# Editing a minibinder against a bacterial PIN domain protein

The target is a bacterial PIN domain-containing protein, from a family whose members are typically ribonucleases. The site is mostly helical, with adjoining loops, and the binder is a helical design of 84 residues.

Target sequence: MSEANGTYFIDTNIWLYAFFQTESGTNKQKIARSLIENKNVVVSTQVINEVCVNLIKKALMSETEIQPLIQDFYTRYQVIEFNCQILMNASRLRQSYNLSFWDSLFVACALEAGVETLYSEDMQNGLIVSEHLRIVNPFEPSEG

Starting binder: MLLPSLEFLLAMLEAARARLADDDDDDDEERLEALERLVDVVTFNVELFARDSAGDPETEAEAEELTREVERIREAVRARRRAR

Backbone model:
Amino acid sequence: MSEANGTYFIDTNIWLYAFFQTESGTNKQKIARSLIENKNVVVSTQVINEVCVNLIKKALMSETEIQPLIQDFYTRYQVIEFNCQILMNASRLRQSYNLSFWDSLFVACALEAGVETLYSEDMQNGLIVSEHLRIVNPFEPSEG
Amino acid sequence: MLLPSLEFLLAMLEAARARLADDDDDDDEERLEALERLVDVVTFNVELFARDSAGDPETEAEAEELTREVERIREAVRARRRAR
């Protein structure tokens, strides 16, 4: 799993663990940082929005500190923006899978990027979407 | 002209220093927790900058200096926590 050199979609909670220690402790932070440092990373603009909200609320970052952070995301990573095709695909995914409205958009963005793995703490660990996208909780033991 | 990542890191280091210099923070647990989180954000982003700088001597030198500055700030924050 960690030997794969592919591109991965990384969901918001993993970014938050990477940025600062949470109640869940240092182990999740180390795992999250390793994923972001060692992978070709994809996010959506919604992930960036949610990261910004949490940094403002929990680290009290000012907007002058947030602005260059946003630019850094666009410089370092592939950012998938919502469009009609993504919205239509998310709707089709909600017909086929038990996905929440917003989770379906993350999954649609991951599919649009062509990734094989979406890292998320909160979605169903191990779910395979469209026969090739696997949702993985990186904080759970490998199920292999 | 500064790269966006370097501009962000320098702004964050200055923000952390300013918060450390503020005596009013000594009594406010929520502000200390936010400062600790801010410093964690800076730490991770310095790590990313250092990884991106590998193989470029000038940016490697900048990354080493940023790493030292972050470590000094982290020690100061830990000292403030212990003093509570």

On the target, Phe19, Phe20, Ala59, Leu60, Met61 and Leu69 offer nonpolar surface among the charged Arg33, Glu37, Lys58, Glu65, Asp72 and Arg76. The binder meets them with its N-terminal loop and first two helices. All structures and outcomes here are computed, so each verdict comes from a modelled interface and none from an experiment. Each step is compared with the parent sequence, the best design up to that point.

1. The first step is L38Y+N45I, in helix 2. Binder Leu38 rests against target Met61, while Asn45 only grazes target Phe19 and Asp72. Applied to this binder, the pair is predicted to be highly beneficial for binding, and both edits enter the parent sequence. Tyr38 keeps the Met61 contact and reaches target Glu65, packing against it and forming a hydrogen bond; Ile45 lightly touches target Phe19 and Leu69. Tyrosine plausibly suits this boundary between nonpolar and acidic surface, though either edit could supply the gain.

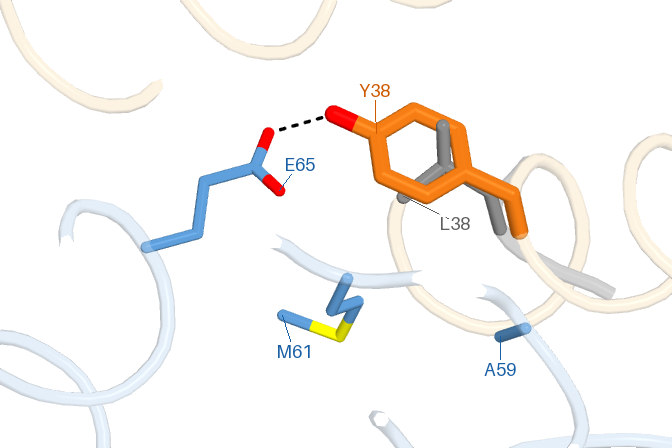
L38Y beside target Ala59, Met61 and Glu65, with the old side chain gray, the new one orange and target residues blue. The close-ups each come from a single predicted structure, whose polar contacts are dashed; the discussion ignores those that don't recur across predictions.

2. Next comes R37E+R51Y. Binder Arg37 lies across target Phe20, Lys58 and Ala59 and hydrogen-bonds to the Lys58 backbone; Arg51 forms a salt bridge with target Glu37. Predicted affinity goes down, so the parent stays. Both new residues keep their packing but lose those polar interactions, and binder Val41 loses its backbone hydrogen bond to target Phe19. An acid may sit poorly on this largely nonpolar patch, although the tyrosine could share the blame.

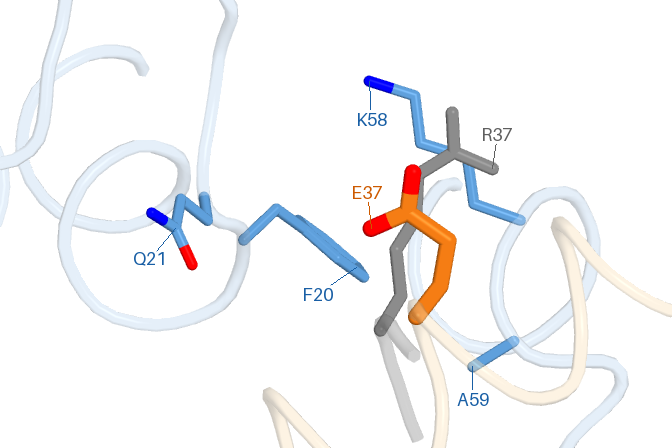
R37E with target Phe20, Gln21, Lys58 and Ala59.

3. F8V+D52Y changes binder Phe8, which leans on target Glu65 and Pro68 from helix 1, and Asp52, which pairs with target Arg76. In this variant the binder's modelled hold is weaker. Val8 reaches only Pro68, and Tyr52 lies against Arg76 without complementing its charge. Reduced packing, the missing salt bridge or both probably account for the loss.

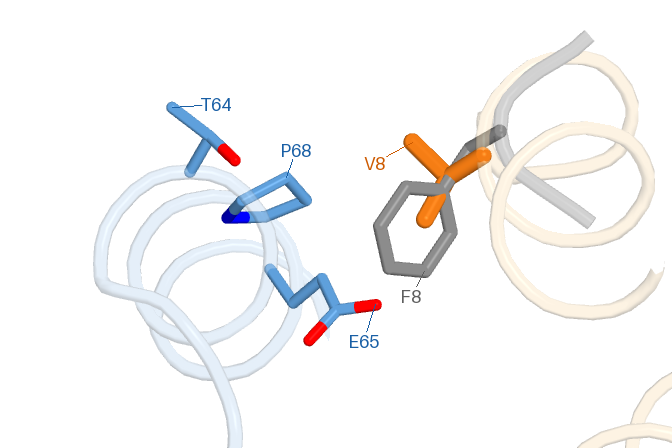
F8V with target Thr64, Glu65 and Pro68.

4. A34D+D52P replaces binder Ala34, nestled against target Ala59 and Leu60, along with Asp52, the partner of target Arg76. All told, the variant is predicted to bind far more weakly. Asp34 scarcely reaches Leu60, and Pro52 makes no stable contact. Proline removes the salt bridge and may distort helix 2, while a carboxylate is probably unwelcome beside the nonpolar Leu60.

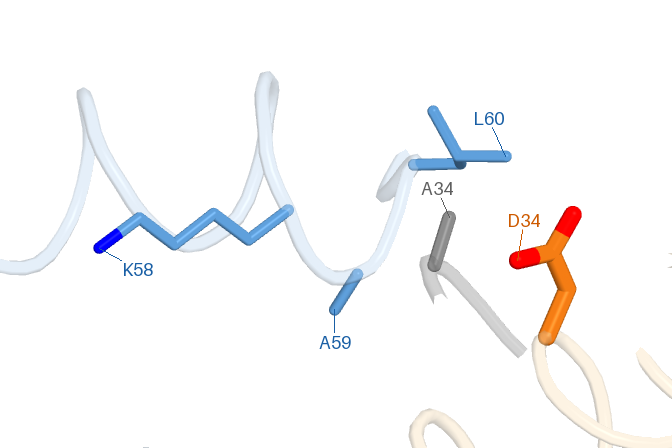
A34D with target Lys58, Ala59 and Leu60.

5. F44I+D52Y alters Asp52 again, together with binder Phe44, whose ring sits among target Ala18, Phe19, Arg33, Ile36 and Glu37. The pair is predicted to be severely detrimental to binding. Ile44 retains only Phe19 and Arg33, Tyr52 hardly touches the target, and binder Asp40 loses its hold on target Phe20 and Arg33. D52Y also appeared in the milder loss of step 3, which suggests that the ring at 44 matters more than the ring at 8.

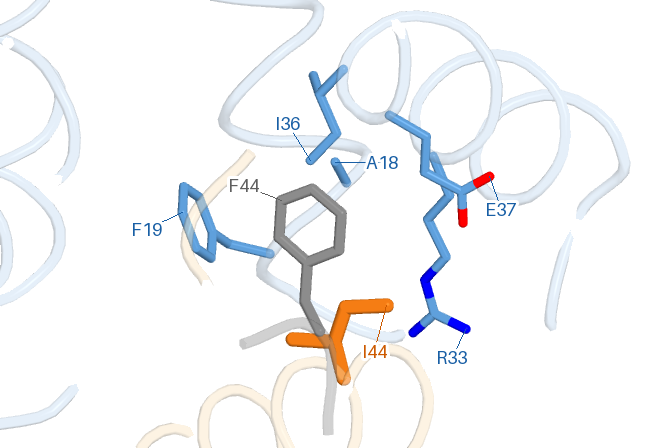
F44I with target Ala18, Phe19, Arg33, Ile36 and Glu37.

6. R19K+R51A exchanges binder Arg19, hydrogen-bonded to the backbone of target Ala59, and Arg51, packed and paired with target Glu37. Computed affinity falls. Lys19 merely brushes target Leu60, and Ala51 has no lasting contact. Lysine may not reproduce arginine's hydrogen-bonding reach, and alanine is probably too short to meet Glu37; the two costs cannot be separated.

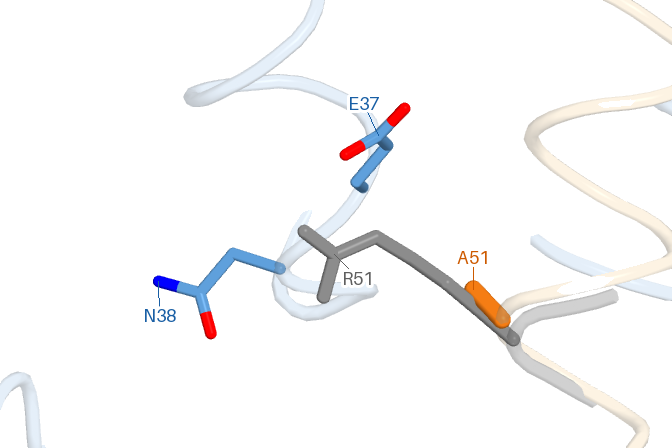
R51A with target Glu37 and Asn38.

7. P4F+V41A involves binder Pro4, which touches target Asp72 from the N-terminal loop, and Val41, which contacts target Phe19 and Met61. The binder's predicted hold is stronger, and this variant becomes the parent sequence. Phe4 adds packing against target Leu69. Ala41 gives up Met61 but keeps its packing and backbone hydrogen bond with Phe19, while binder Met12 settles onto target Met61 and Glu65. The new ring may cover exposed nonpolar surface and the smaller side chain may let the helices seat better, but neither edit is tested alone.

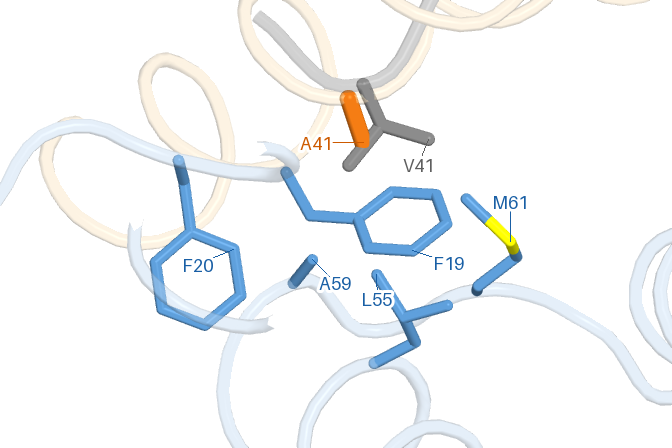
V41A with target Phe19, Phe20, Leu55, Ala59 and Met61.

8. L48S+D52Q changes binder residues that both meet target Arg76, Leu48 by packing and Asp52 by charge. Overall, the variant is expected to bind more weakly. Ser48 hydrogen-bonds to target Glu37 instead, Gln52 finds no steady partner, and the binder's N-terminal loop shifts its contacts. The new hydrogen bond apparently does not repay the release of Arg76.

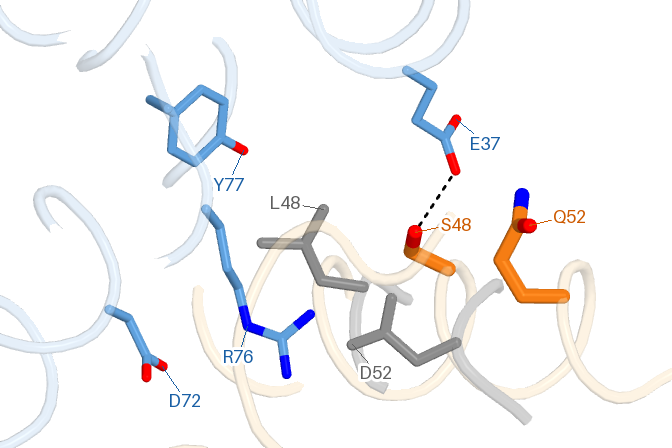
L48S+D52Q with target Glu37, Asp72, Arg76 and Tyr77.

9. In L3V+A15R, the outgoing binder Leu3 touches target Thr75, and Ala15 just reaches target Glu65. The edits are predicted to be neutral for binding and are not kept. Val3 contacts target Gln71, Asp72 and Thr75, and Arg15 gains a salt bridge to Glu65 and a hydrogen bond to the target's Leu60 backbone. The cost of desolvating and ordering an arginine may cancel those gains.

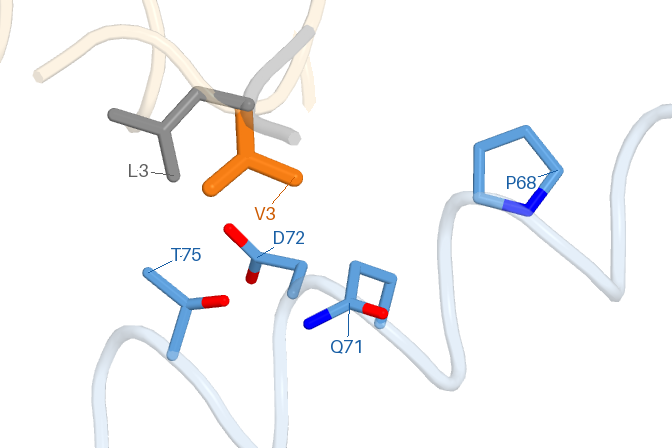
L3V with target Pro68, Gln71, Asp72 and Thr75.

10. A15R+A34T replaces binder Ala15, at the fringe of target Glu65, and Ala34, which in this parent touches only target Leu60. Predicted affinity stays level, and the parent stands. Arg15 makes the same polar interactions as before, and Thr34 spans target Ala59 and Leu60. With two different companion edits, then, the extra salt bridge brings no evident benefit.

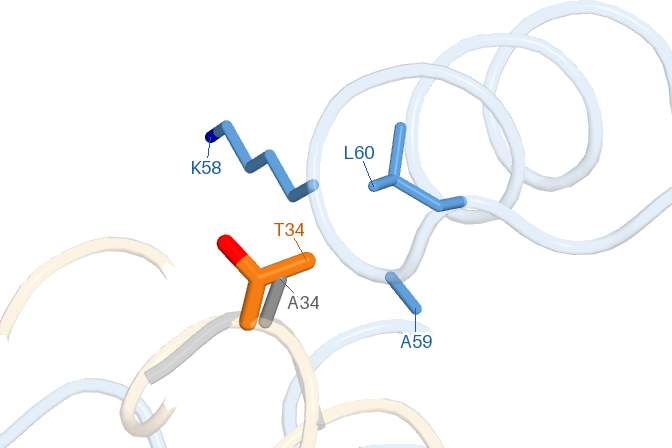
A34T with target Lys58, Ala59 and Leu60.

11. T43Y+L48D alters binder Thr43, in glancing contact with target Arg33, and Leu48, lying along target Arg76. Here the modelled hold is much weaker. Tyr43 remains peripheral. Asp48 forms a salt bridge with Arg76 but also approaches the like charge of target Asp72, and binder Ile45 loses target Leu69. Repulsion and lost nonpolar packing at 48 seem the likelier cause, though the tyrosine is not excluded.

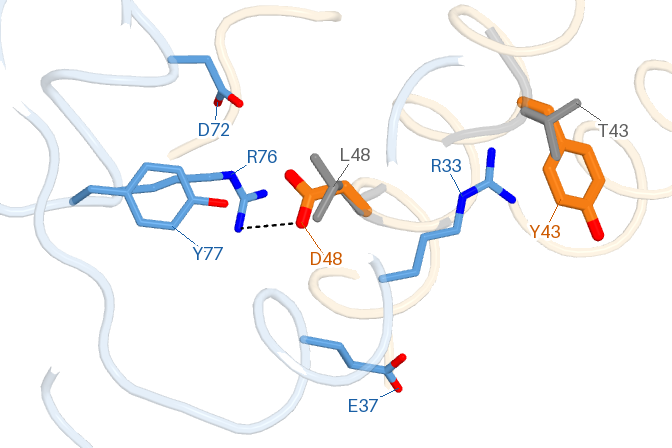
T43Y+L48D with target Arg33, Glu37, Asp72, Arg76 and Tyr77.

12. A34T+R51L changes binder Ala34, beside target Leu60, and Arg51, which now lies against target Glu37 and hydrogen-bonds to its backbone and to target Asn38. All told, the variant is predicted to bind no differently and is set aside. Thr34 again adds target Ala59, and Leu51 keeps the Glu37 packing without the hydrogen bonds. Those bonds therefore look dispensable in this parent.

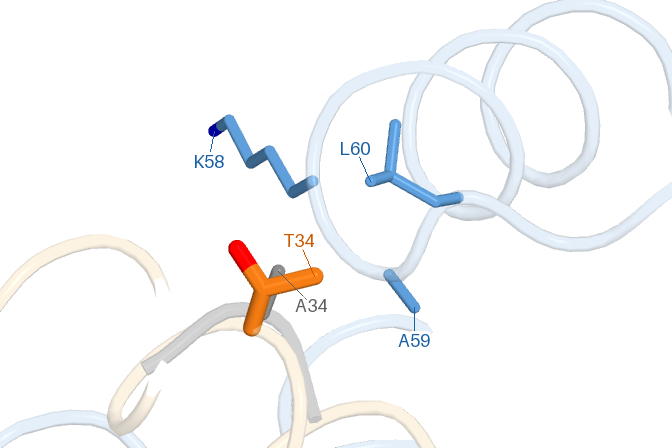
A34T beside target Lys58, Ala59 and Leu60.

13. L2P+A34V edits binder Leu2, which has no persistent target contact, and Ala34, against target Leu60. The predicted effect on binding is neutral, leaving the parent as it is. Pro2 stays off the interface, and Val34 covers target Ala59 as well as Leu60. Position 34 seems to have room for a branched side chain without profiting from it.

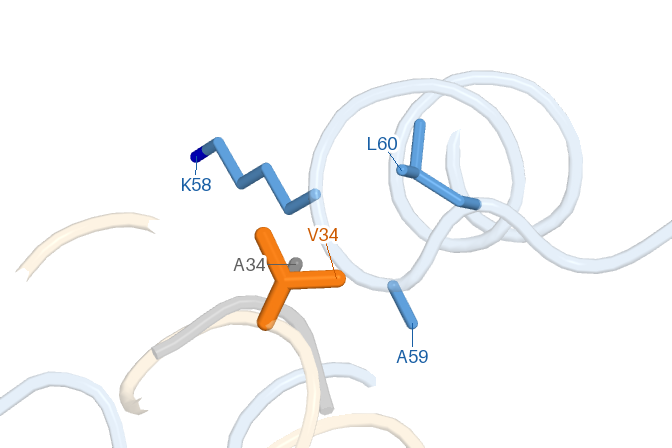
A34V with target Lys58, Ala59 and Leu60.

14. A34S+R37L takes binder Ala34, on target Leu60, together with Arg37, which spans target Phe20, Lys58 and Ala59 and bonds to the Lys58 backbone. Computed affinity is flat, and neither edit is retained. Ser34 still touches Leu60, and Leu37 preserves the packing without the hydrogen bond. This suggests that position 37 works mainly through its aliphatic portion, and that losing this bond alone does not explain step 2.

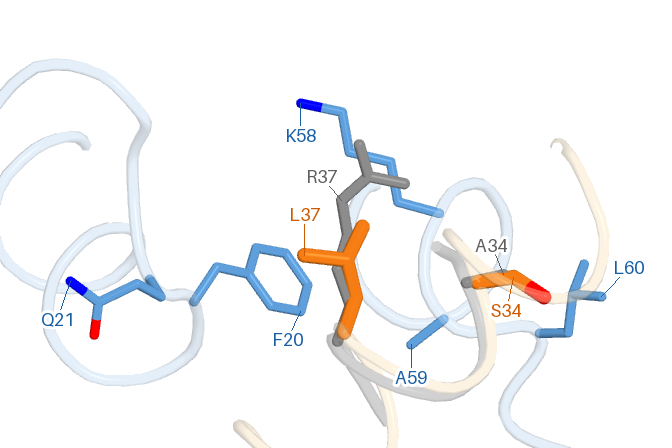
A34S+R37L with target Phe20, Gln21, Lys58, Ala59 and Leu60.

15. L3R+F44Y replaces binder Leu3, on target Thr75, and Phe44, among target Ala18, Phe19, Arg33, Ile36 and Glu37. The binder's predicted hold is essentially unchanged, so the parent remains. Arg3 leaves the interface, while Tyr44 keeps Ala18, Phe19 and Arg33. An aromatic ring at 44 appears sufficient even with less extensive packing, and the Thr75 contact seems to matter little.

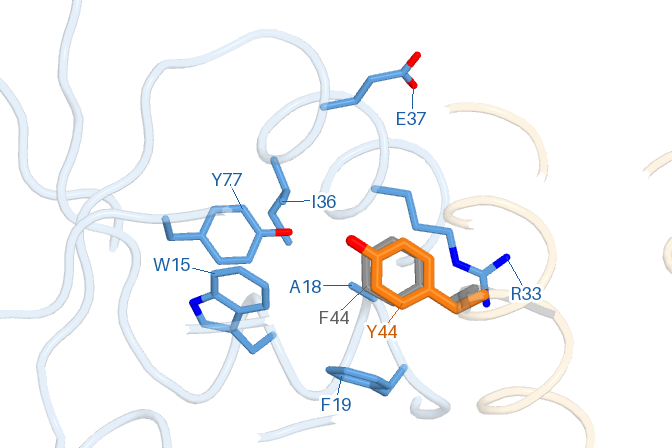
F44Y with target Trp15, Ala18, Phe19, Arg33, Ile36, Glu37 and Tyr77.

16. L2D+A34I returns to the binder's unengaged Leu2 and to Ala34, next to target Leu60. On balance, the variant is expected to bind about as well as the parent and is not adopted. Asp2 touches target Thr75, Ile34 covers target Ala59 and Leu60, and binder Ile45 slips off target Leu69. The added contacts are probably too peripheral to count for much.

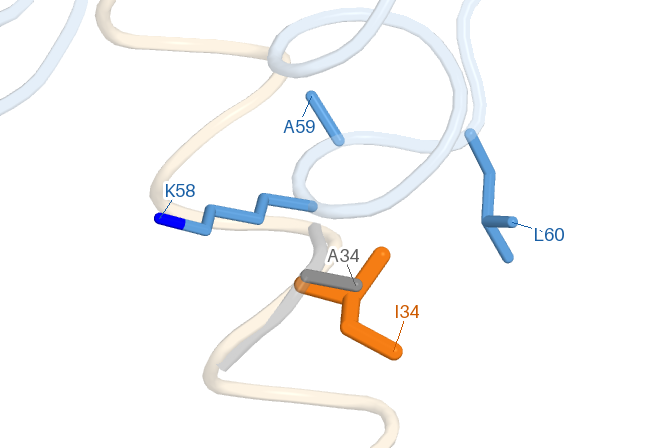
A34I with target Lys58, Ala59 and Leu60.

17. F44T+L48I changes binder Phe44, in its niche around target Phe19 and Ile36, and Leu48, on target Arg76. The pair is predicted to be detrimental to binding. Thr44 contacts target Ala18, Phe19 and Arg33, hydrogen-bonding to Arg33 and the Ala18 backbone, while Ile48 keeps Arg76 and picks up Ile36. As the change at 48 is conservative, the likelier reading is that these polar bonds cannot replace an aromatic ring.

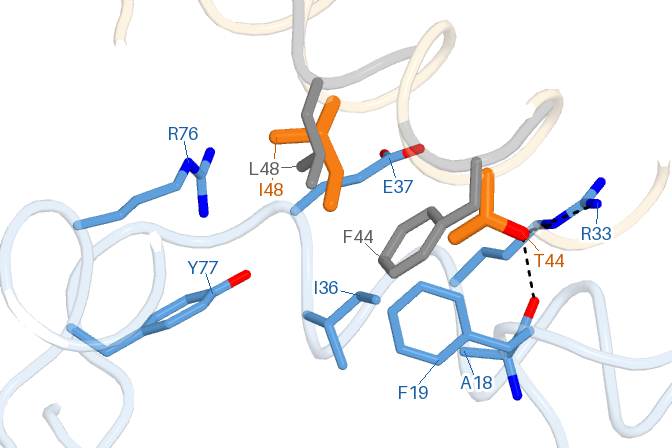
F44T+L48I with target Ala18, Phe19, Arg33, Ile36, Glu37, Arg76 and Tyr77.

The best design overall is the one from step 7, carrying P4F+L38Y+V41A+N45I. It is predicted to bind far better than the starting binder, and its interface is modelled with confidence.

Final binder: MLLFSLEFLLAMLEAARARLADDDDDDDEERLEALERYVDAVTFIVELFARDSAGDPETEAEAEELTREVERIREAVRARRRAR

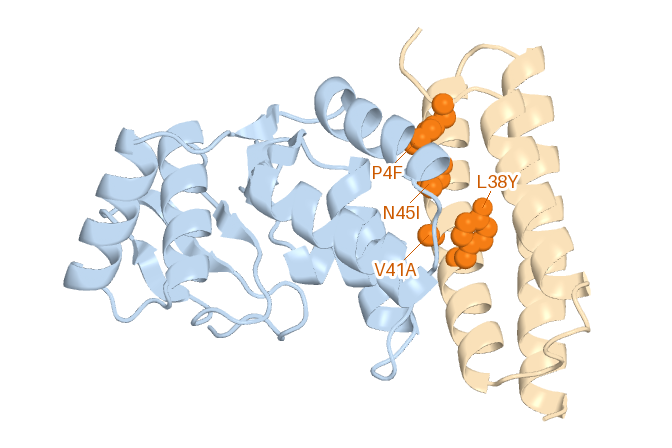
The whole final complex, with the target pale blue, the binder pale orange and side chains that differ from the start as orange spheres.

The predictions favor a binder whose helix 2 carries the interface. They favor phenylalanine or tyrosine at binder position 44, against target Ala18, Phe19 and Arg33, and a nonpolar residue at 48 with aspartate at 52 to hold target Arg76. Every variant lacking Asp52 fares worse, although each carries another edit. Binder Tyr38, across target Met61 and Glu65, is favored together with Ile45 near target Leu69. So is binder Phe4, also on Leu69, together with a small Ala41 that keeps the backbone hydrogen bond to target Phe19. The evidence supports these as pairs.

At binder positions 37 and 51, the predictions accept arginine or leucine, apparently for their aliphatic packing. Position 34 tolerates uncharged residues from serine to isoleucine, and the edits tried at 2, 3 and 15 make little difference. The changes to avoid, each seen only alongside a second edit, are acids at 34, 37 or 48, serine at 48, proline at 52, loss of the ring at 8 or 44, and shortening Arg19 and Arg51 together.